Nanobody replacements against bacterial aspartate 1-decarboxylase

Target, aspartate 1-decarboxylase: MQEFMLKAKLHRATITHAELSYEGSLSIDQELMAAVGLREFERIHIYNINNGERFETYAIKAPGGSGTVGLNGAAARKGMVGDLIIIVSYCLVDAADLANYRPQIALLGSNNRIKEMIAG

Starting nanobody: QVKLEESGGGLVQAGGSLRLSCAASGRTSGIVFSGWFRQTPGKERELVAAIYSSGGTTHYADSVKGRFTISRDNAKSTVYLQMNSLKPEDTAVYYCAAWDLRSLLDYWGPGTQVTVSS

Computed backbone of the complex, before any changes:
Amino acid sequence: MQEFMLKAKLHRATITHAELSYEGSLSIDQELMAAVGLREFERIHIYNINNGERFETYAIKAPGGSGTVGLNGAAARKGMVGDLIIIVSYCLVDAADLANYRPQIALLGSNNRIKEMIAG
Amino acid sequence: QVKLEESGGGLVQAGGSLRLSCAASGRTSGIVFSGWFRQTPGKERELVAAIYSSGGTTHYADSVKGRFTISRDNAKSTVYLQMNSLKPEDTAVYYCAAWDLRSLLDYWGPGTQVTVSS
Repeated sequence: MQEFMLKAKLHRATITHAELSYEGSLSIDQELMAAVGLREFERIHIYNINNGERFETYAIKAPGGSGTVGLNGAAARKGMVGDLIIIVSYCLVDAADLANYRPQIALLGSNNRIKEMIAG
Repeated sequence: QVKLEESGGGLVQAGGSLRLSCAASGRTSGIVFSGWFRQTPGKERELVAAIYSSGGTTHYADSVKGRFTISRDNAKSTVYLQMNSLKPEDTAVYYCAAWDLRSLLDYWGPGTQVTVSS
């Protein structure tokens, strides 16, 4: 039996760009992705704290250390620069592996820097 | 497809100022991030300042807040870093970088040395 579990979370990321005229995705600083185990093209869910929008897209890598978190394409209709968002991904975990299962969670602060890694 | 070239580095006394310029040539319409990184020997590059596309949002490293200002002149395709109240700790090679959302490629300049004497 598999359980649908939180895999990764970037909490309170600040949107740095919103560009409607590009292919749909969320651009994420690849150091942030690495810190929580997000992969390029992984399906992600976005919860906008400022406006309450919830949607799904996929992650693309932005340069490490850039602080980039960007709405691309149709996603640009779901928020604006300066909005705070929650970025999450989920995965299926075999019940036999749940005892040691831990999601990877980061709280972000100013400039989209990791403020704290949170033990799951 | 994009070429970046820094200028304005050099030697300056502590407390002094420099202005770095990063001129972009080629196809720049897809750039959504521009920024300055710096690197000292034996350390990884660190972001100094960033300016993001259409919103003009800026980010600064804590160590330079209040002293450095990033700006952009879109007509000249040039990003500037105004560095005031320089400290010996600001001595580094400064790199201009840009990221193009259309190609998904990042671009880097060759770097310019900034040396702050005490």

All structures and outcomes here come from computation, not measurement. Numbering is sequential along each chain and follows no antibody scheme.

The site spans strands and loops of the target. The binder's CDR1 meets target His17, Glu19, Tyr22 and Ser66, while CDR2 reaches target Thr16, Glu19, Ser66, Thr68 and Asn111. CDR3 covers the surface from target Tyr22 and Asn72 to Pro63. Each mutant is compared with the template, the best design so far, which is initially the starting nanobody.

Mutant 1. L101T replaces a CDR3 leucine that rests against target Glu19, Tyr22 and Asn72. The mutant ranks far worse. No reliable bound arrangement emerges, perhaps because the shorter, polar threonine cannot fill the space leucine occupies.

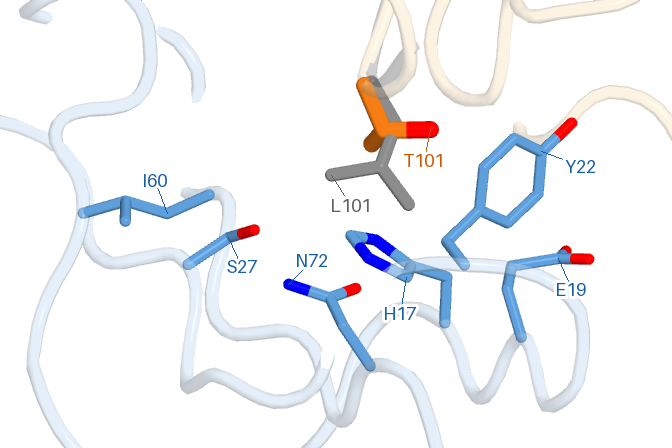
L101T laid onto the template's pose, with the old side chain gray, the new one orange, and target residues including Glu19, Tyr22 and Asn72 blue. Only one of the repeated predictions is pictured each time, with dashes for its possible hydrogen bonds; only those that persist from model to model count as bonds in the text.

Mutant 2. S34T in CDR1 and G55D in CDR2 alter residues with no stable target contact, while L101P replaces the same leucine. The combination underperforms badly in silico. Its placement on the target is uncertain, and the three effects cannot be separated here.

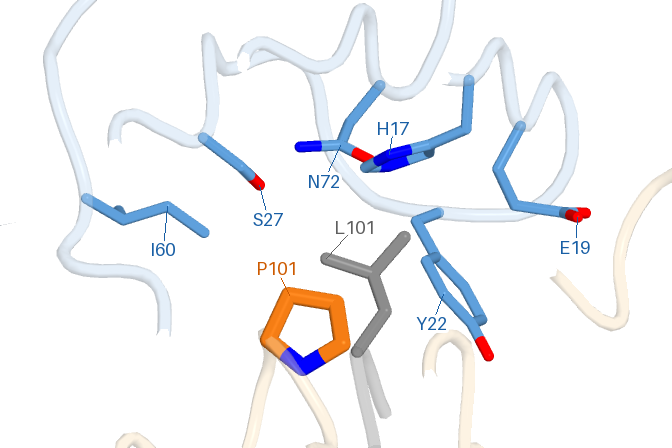
L101P beside target Glu19, Tyr22 and Asn72.

Mutant 3. L101P alone removes the leucine facing target Glu19, Tyr22 and Asn72. It too ranks far worse. There is again no dependable pose, so proline is sufficient for a loss like that of mutant 2. It probably sacrifices leucine's reach and constrains the loop backbone.

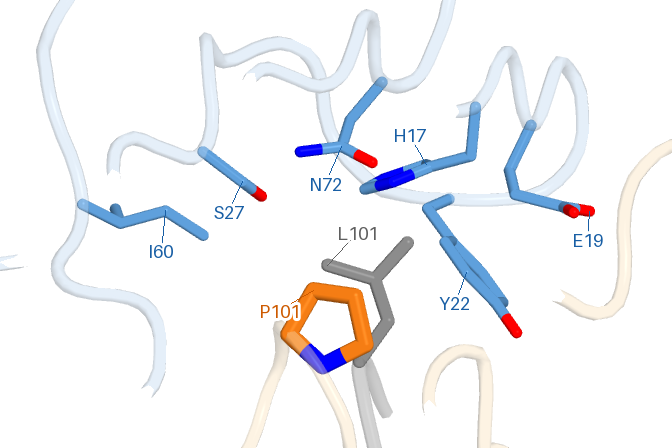
L101P near target His17, Tyr22 and Asn72.

Mutant 4. D106E lengthens a CDR3 acid that only grazes target Pro63. It outperforms the template in silico and is carried forward. Glu106 settles against that proline, although binder Ser29 loses its backbone hydrogen bond to target Tyr22 and binder Trp99 leaves target Ile60. The extra methylene plausibly adds reach while preserving the charge.

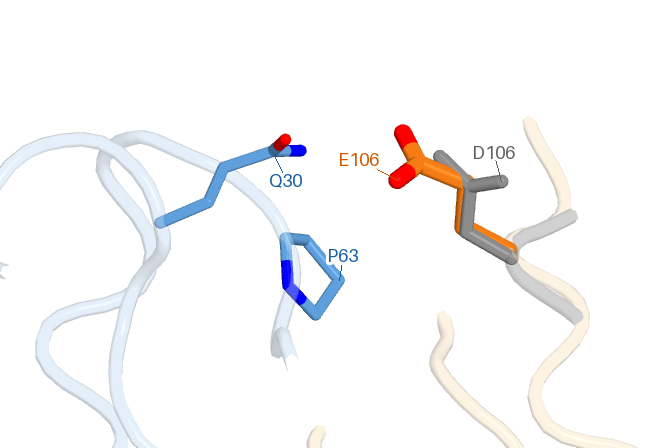
D106E with target Gln30 and Pro63.

Mutant 5. Y52F, W99F and E106D come together. Binder Tyr52 touches target Thr16 and hydrogen-bonds to the target Ser66 backbone; binder Trp99 covers target Ser27, Ala62 and Pro63, the last shared with binder Glu106. The mutant ranks worse. Phe52 gains target Thr68 but lacks the hydrogen bond, Phe99 loses target Ser27, and Asp106 still meets the proline. Binder Ser54 gains contacts while Thr57 loses its hold on target Val81. The missing hydroxyl and smaller ring may both matter, but neither is isolated.

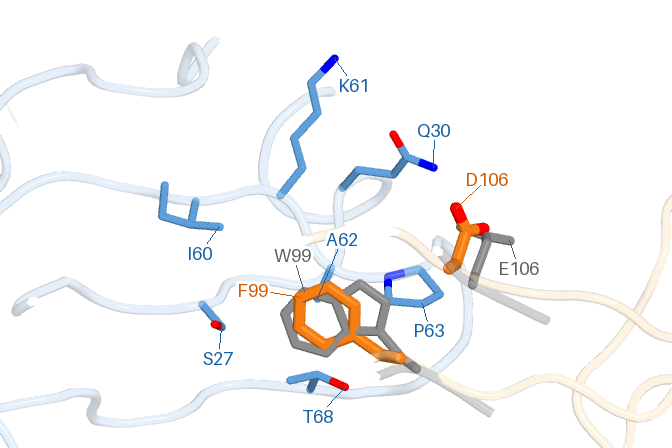
W99F and E106D near target Ser27, Ala62 and Pro63.

Mutant 6. G30Y puts an aromatic ring on a CDR1 glycine that brushes target Tyr22. The result ranks far worse. Tyr30 does lie against the target tyrosine, so the contacts do not explain the drop. The loop may accommodate so much bulk poorly.

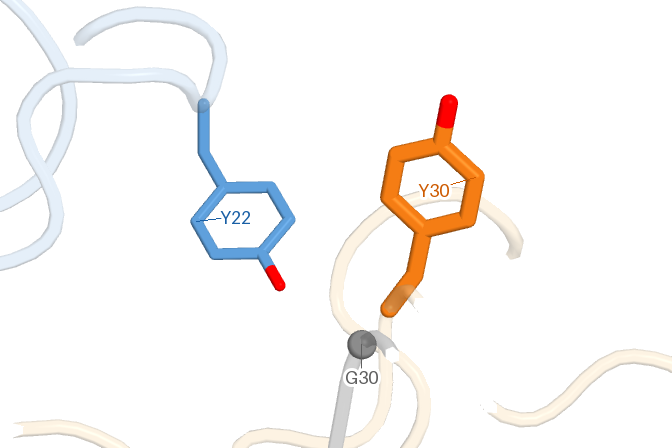
G30Y next to target Tyr22.

Mutant 7. E106M exchanges the glutamate on target Pro63 for an uncharged chain. It underperforms the template in silico. Met106 keeps the proline contact and binder Leu104 gains target Ile60, but binder Phe37 and Thr57 part from target Gly65 and Val81. Covering the proline is apparently not enough, and the carboxylate may contribute.

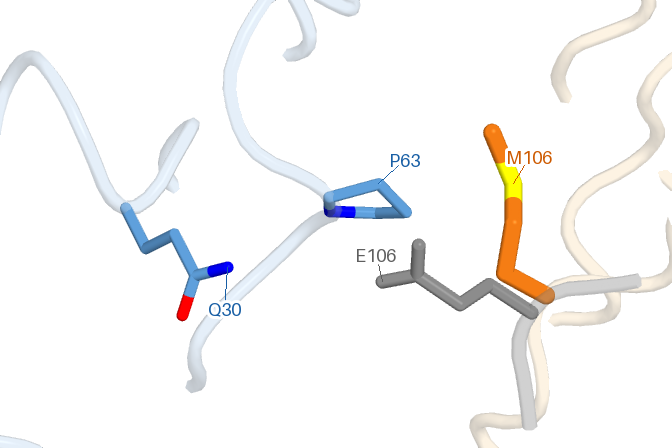
E106M with target Gln30 and Pro63.

Mutant 8. L104R replaces a CDR3 leucine in marginal contact with target Ile60. The mutant ranks better and becomes the template. Arg104 forms a salt bridge with target Glu40 and lies along target Phe41 and Ile60, while the binder Leu101 backbone gains a hydrogen bond to target Tyr22. Arginine's long hydrocarbon stem and positive tip seem suited to a hydrophobic patch bordered by an acid.

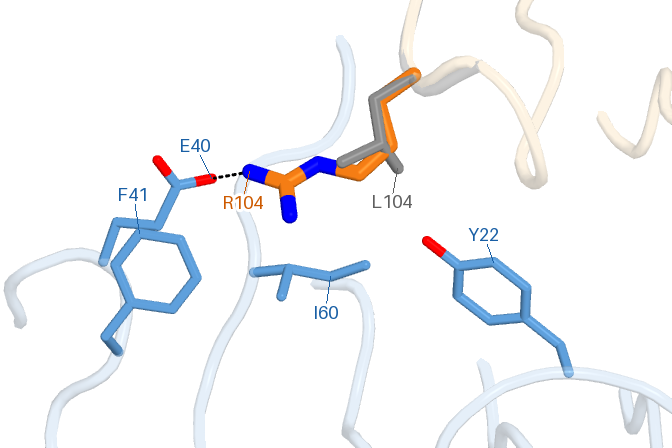
L104R among target Glu40, Phe41 and Ile60.

Mutant 9. H59S shrinks a CDR2 histidine that leans on target Asn111. The ranking is essentially unchanged, and the template stays. Ser59 still contacts the asparagine, suggesting that the imidazole ring is dispensable.

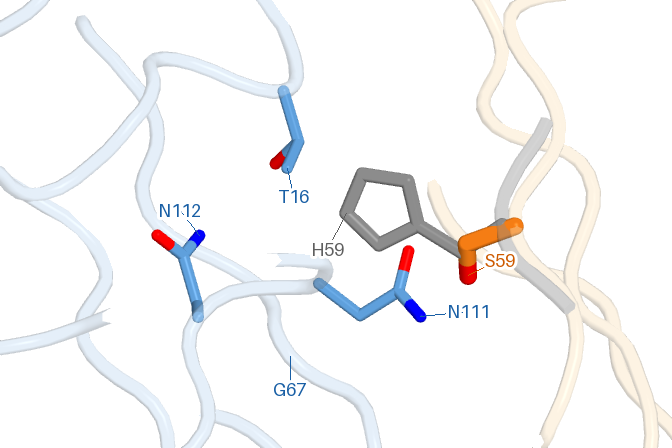
H59S near target Asn111 and Asn112.

Mutant 10. S53L enlarges a CDR2 serine that lightly touches target Thr16, His17 and Glu19. In silico, it underperforms by a wide margin. Leu53 finds no lasting contact and binder Val32 loses target His17, despite new hydrogen bonds from binder Tyr52 and Ser54. This polar spot probably suits a small hydroxyl better than a bulky hydrocarbon.

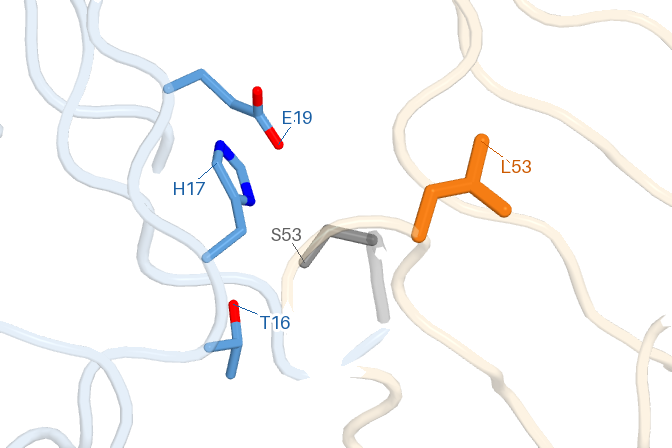
S53L beside target Thr16, His17 and Glu19.

Mutant 11. L105K places a charge at a CDR3 position with no consistent target contact. It ranks about level with the template and is not kept. Lys105 also stays clear of the target, which likely explains the indifference.

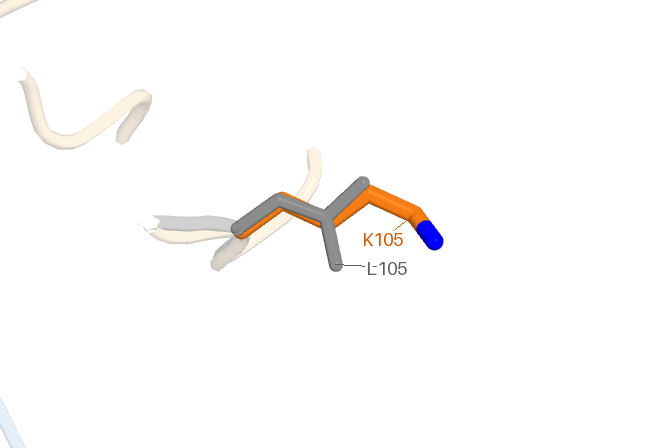
L105K, with no target residue near enough to draw.

Mutant 12. A50T, Y52N and L101F are combined. Binder Ala50 skims target Ser66, and binder Tyr52 bonds to that serine's backbone while touching target Thr16 and Gly67. Binder Leu101 meets target Glu19, Tyr22 and Asn72. The mutant ranks far worse. With no trustworthy pose to inspect, the loss cannot be assigned to any one replacement.

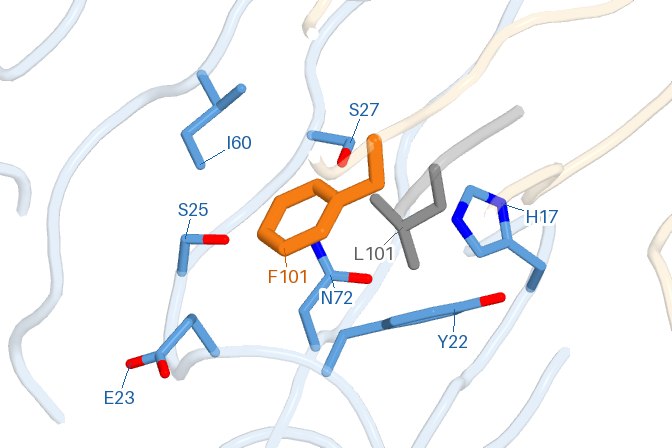
L101F near target Tyr22, Ser27 and Asn72.

Mutant 13. G30S, Y52W and H59S change a glycine now without steady contact, the tyrosine at target Thr16, Ser66 and Gly67, and the histidine on target Asn111. Together they outperform the template in silico, and all three are carried forward. Ser30 meets target Tyr22, while Ser59 only grazes the asparagine. Trp52 hydrogen-bonds to target Thr16 and Thr68 and lies across both and His17. Elsewhere, binder Leu47 reaches target Ser66, binder Trp99 regains target Ile60, and binder Glu106 hydrogen-bonds to target Gln30, though binder Leu101 loses its backbone bond. The broad indole is a plausible contributor, but its share is not isolated.

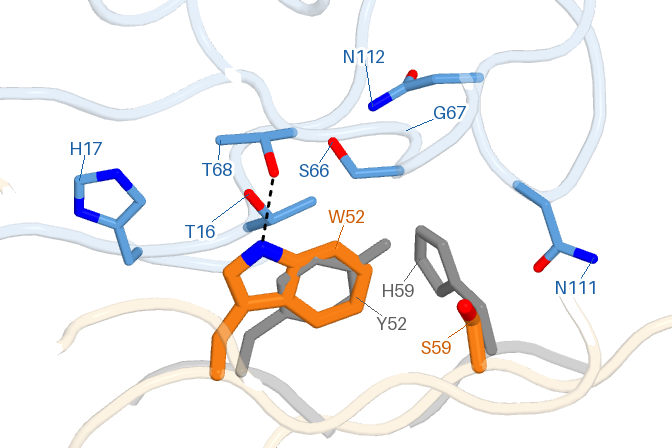
Y52W and H59S with target Thr16, His17, Thr68 and Asn111.

Mutant 14. R104A truncates the arginine, which in this template lies on target Phe41 and Ile60 without the salt bridge. The mutant ranks worse. Ala104 reaches neither residue, although binder Ser59 moves closer to target Asn111. Arginine's value therefore seems to include packing by its long side chain.

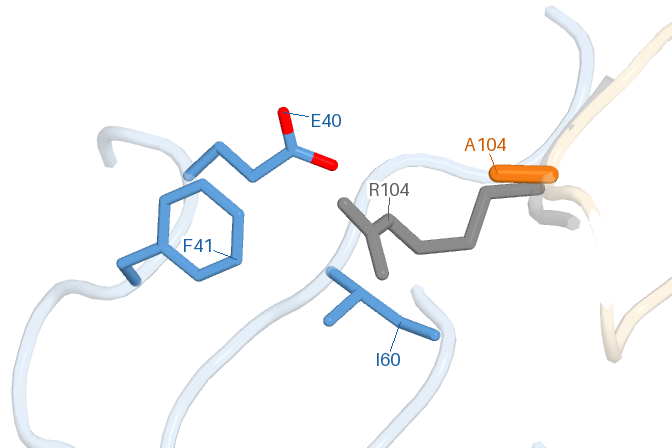
R104A near target Glu40, Phe41 and Ile60.

Mutant 15. S53V, L101F and R102F replace a serine hydrogen-bonded to target Glu19, the leucine at target Glu19, Tyr22 and Asn72, and an arginine resting on target Tyr22. The trio underperforms heavily in silico. Val53 cannot make the hydrogen bond, Phe101 loses the glutamate, and Phe102 has no stable contact. CDR1 contacts also shift, and binder Trp52 loses its bond to target Thr16. Disruption around target Glu19 is a likely cause, though no single replacement can be blamed.

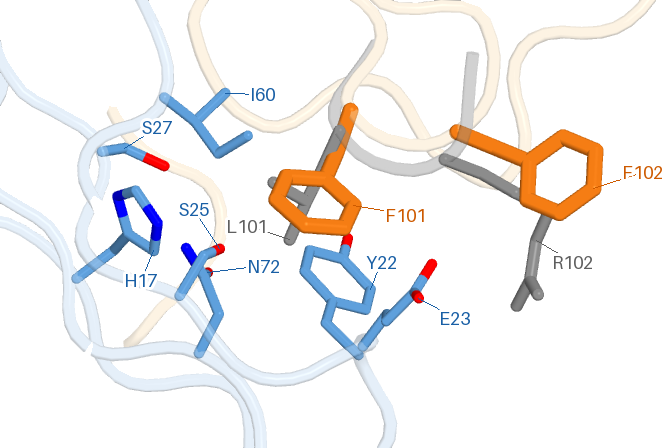
L101F and R102F around target Tyr22 and Asn72.

Mutant 16. E106Y replaces the glutamate that hydrogen-bonds to target Gln30 and rests on target Pro63. It ranks worse than the template. Tyr106 retains only the proline contact, and binder Trp99 loses target Ile60. Taken with aspartate and methionine, this suggests that glutamate's length and carboxylate both count.

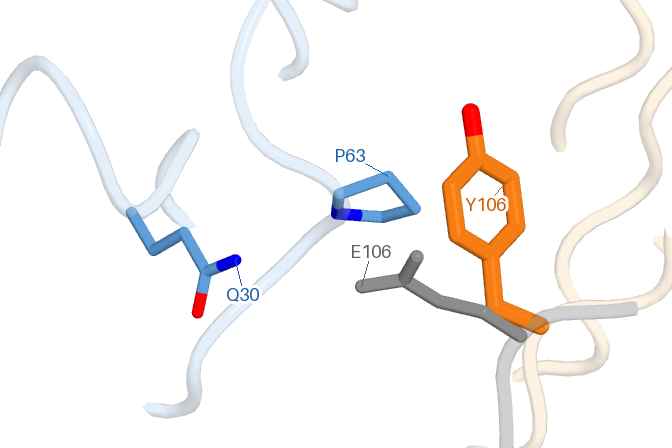
E106Y with target Gln30 and Pro63.

Mutant 17. A50E introduces an acid where a CDR2 alanine just reaches target Ser66. The mutant ranks far worse. It yields no credible complex, possibly because a larger, charged side chain crowds this target loop and is buried without a partner.

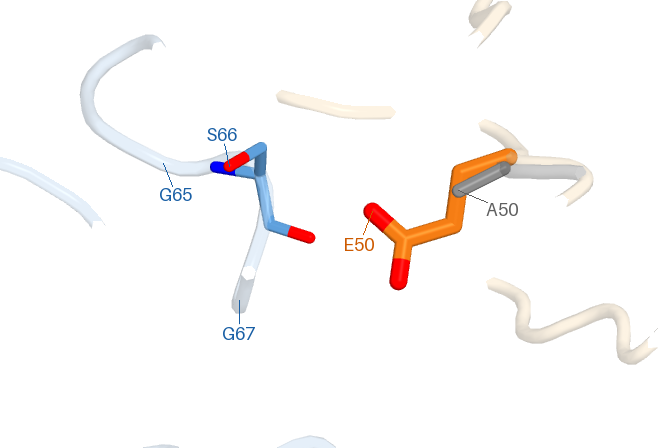
A50E beside target Gly65, Ser66 and Gly67.

The best design overall is mutant 13, carrying G30S, Y52W, H59S, L104R and D106E. It ranks far better than the start, and its interface is predicted with confidence.

Final nanobody: QVKLEESGGGLVQAGGSLRLSCAASGRTSSIVFSGWFRQTPGKERELVAAIWSSGGTTSYADSVKGRFTISRDNAKSTVYLQMNSLKPEDTAVYYCAAWDLRSRLEYWGPGTQVTVSS

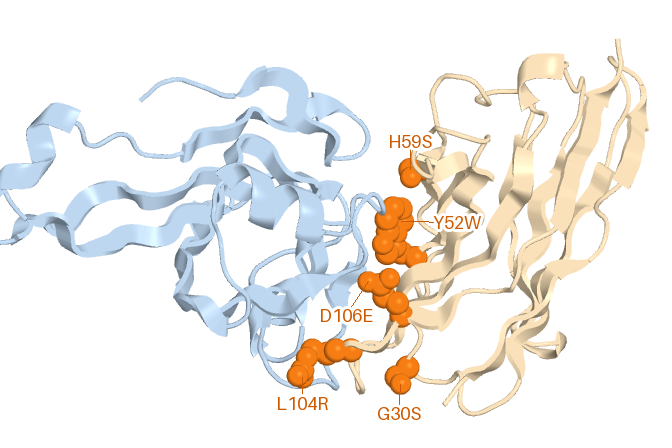
The whole final complex, with the target pale blue, the binder pale orange, and side chains that differ from the start as orange spheres.

The predictions favor a CDR3 with leucine at 101 against target Glu19, Tyr22 and Asn72, and arginine at 104 along target Phe41 and Ile60, near Glu40. They prefer glutamate at 106, beside target Gln30 and Pro63. Binder Trp99 provides broad coverage of target Ser27, Ile60, Ala62 and Pro63, though it is never varied alone. In CDR2, they favor a small hydroxyl at 53 facing target Glu19, and alanine at 50. Binder Trp52, over target Thr16 and Thr68, and binder Ser30, by target Tyr22, are supported as part of a combination. Binder positions 59 and 105 tolerate the replacements tried.

For predicted binding, avoid threonine or proline at 101, tyrosine at 30, leucine at 53 and glutamate at 50. Truncating the arginine at 104, or putting methionine or tyrosine at 106, carries a smaller but clear computed cost.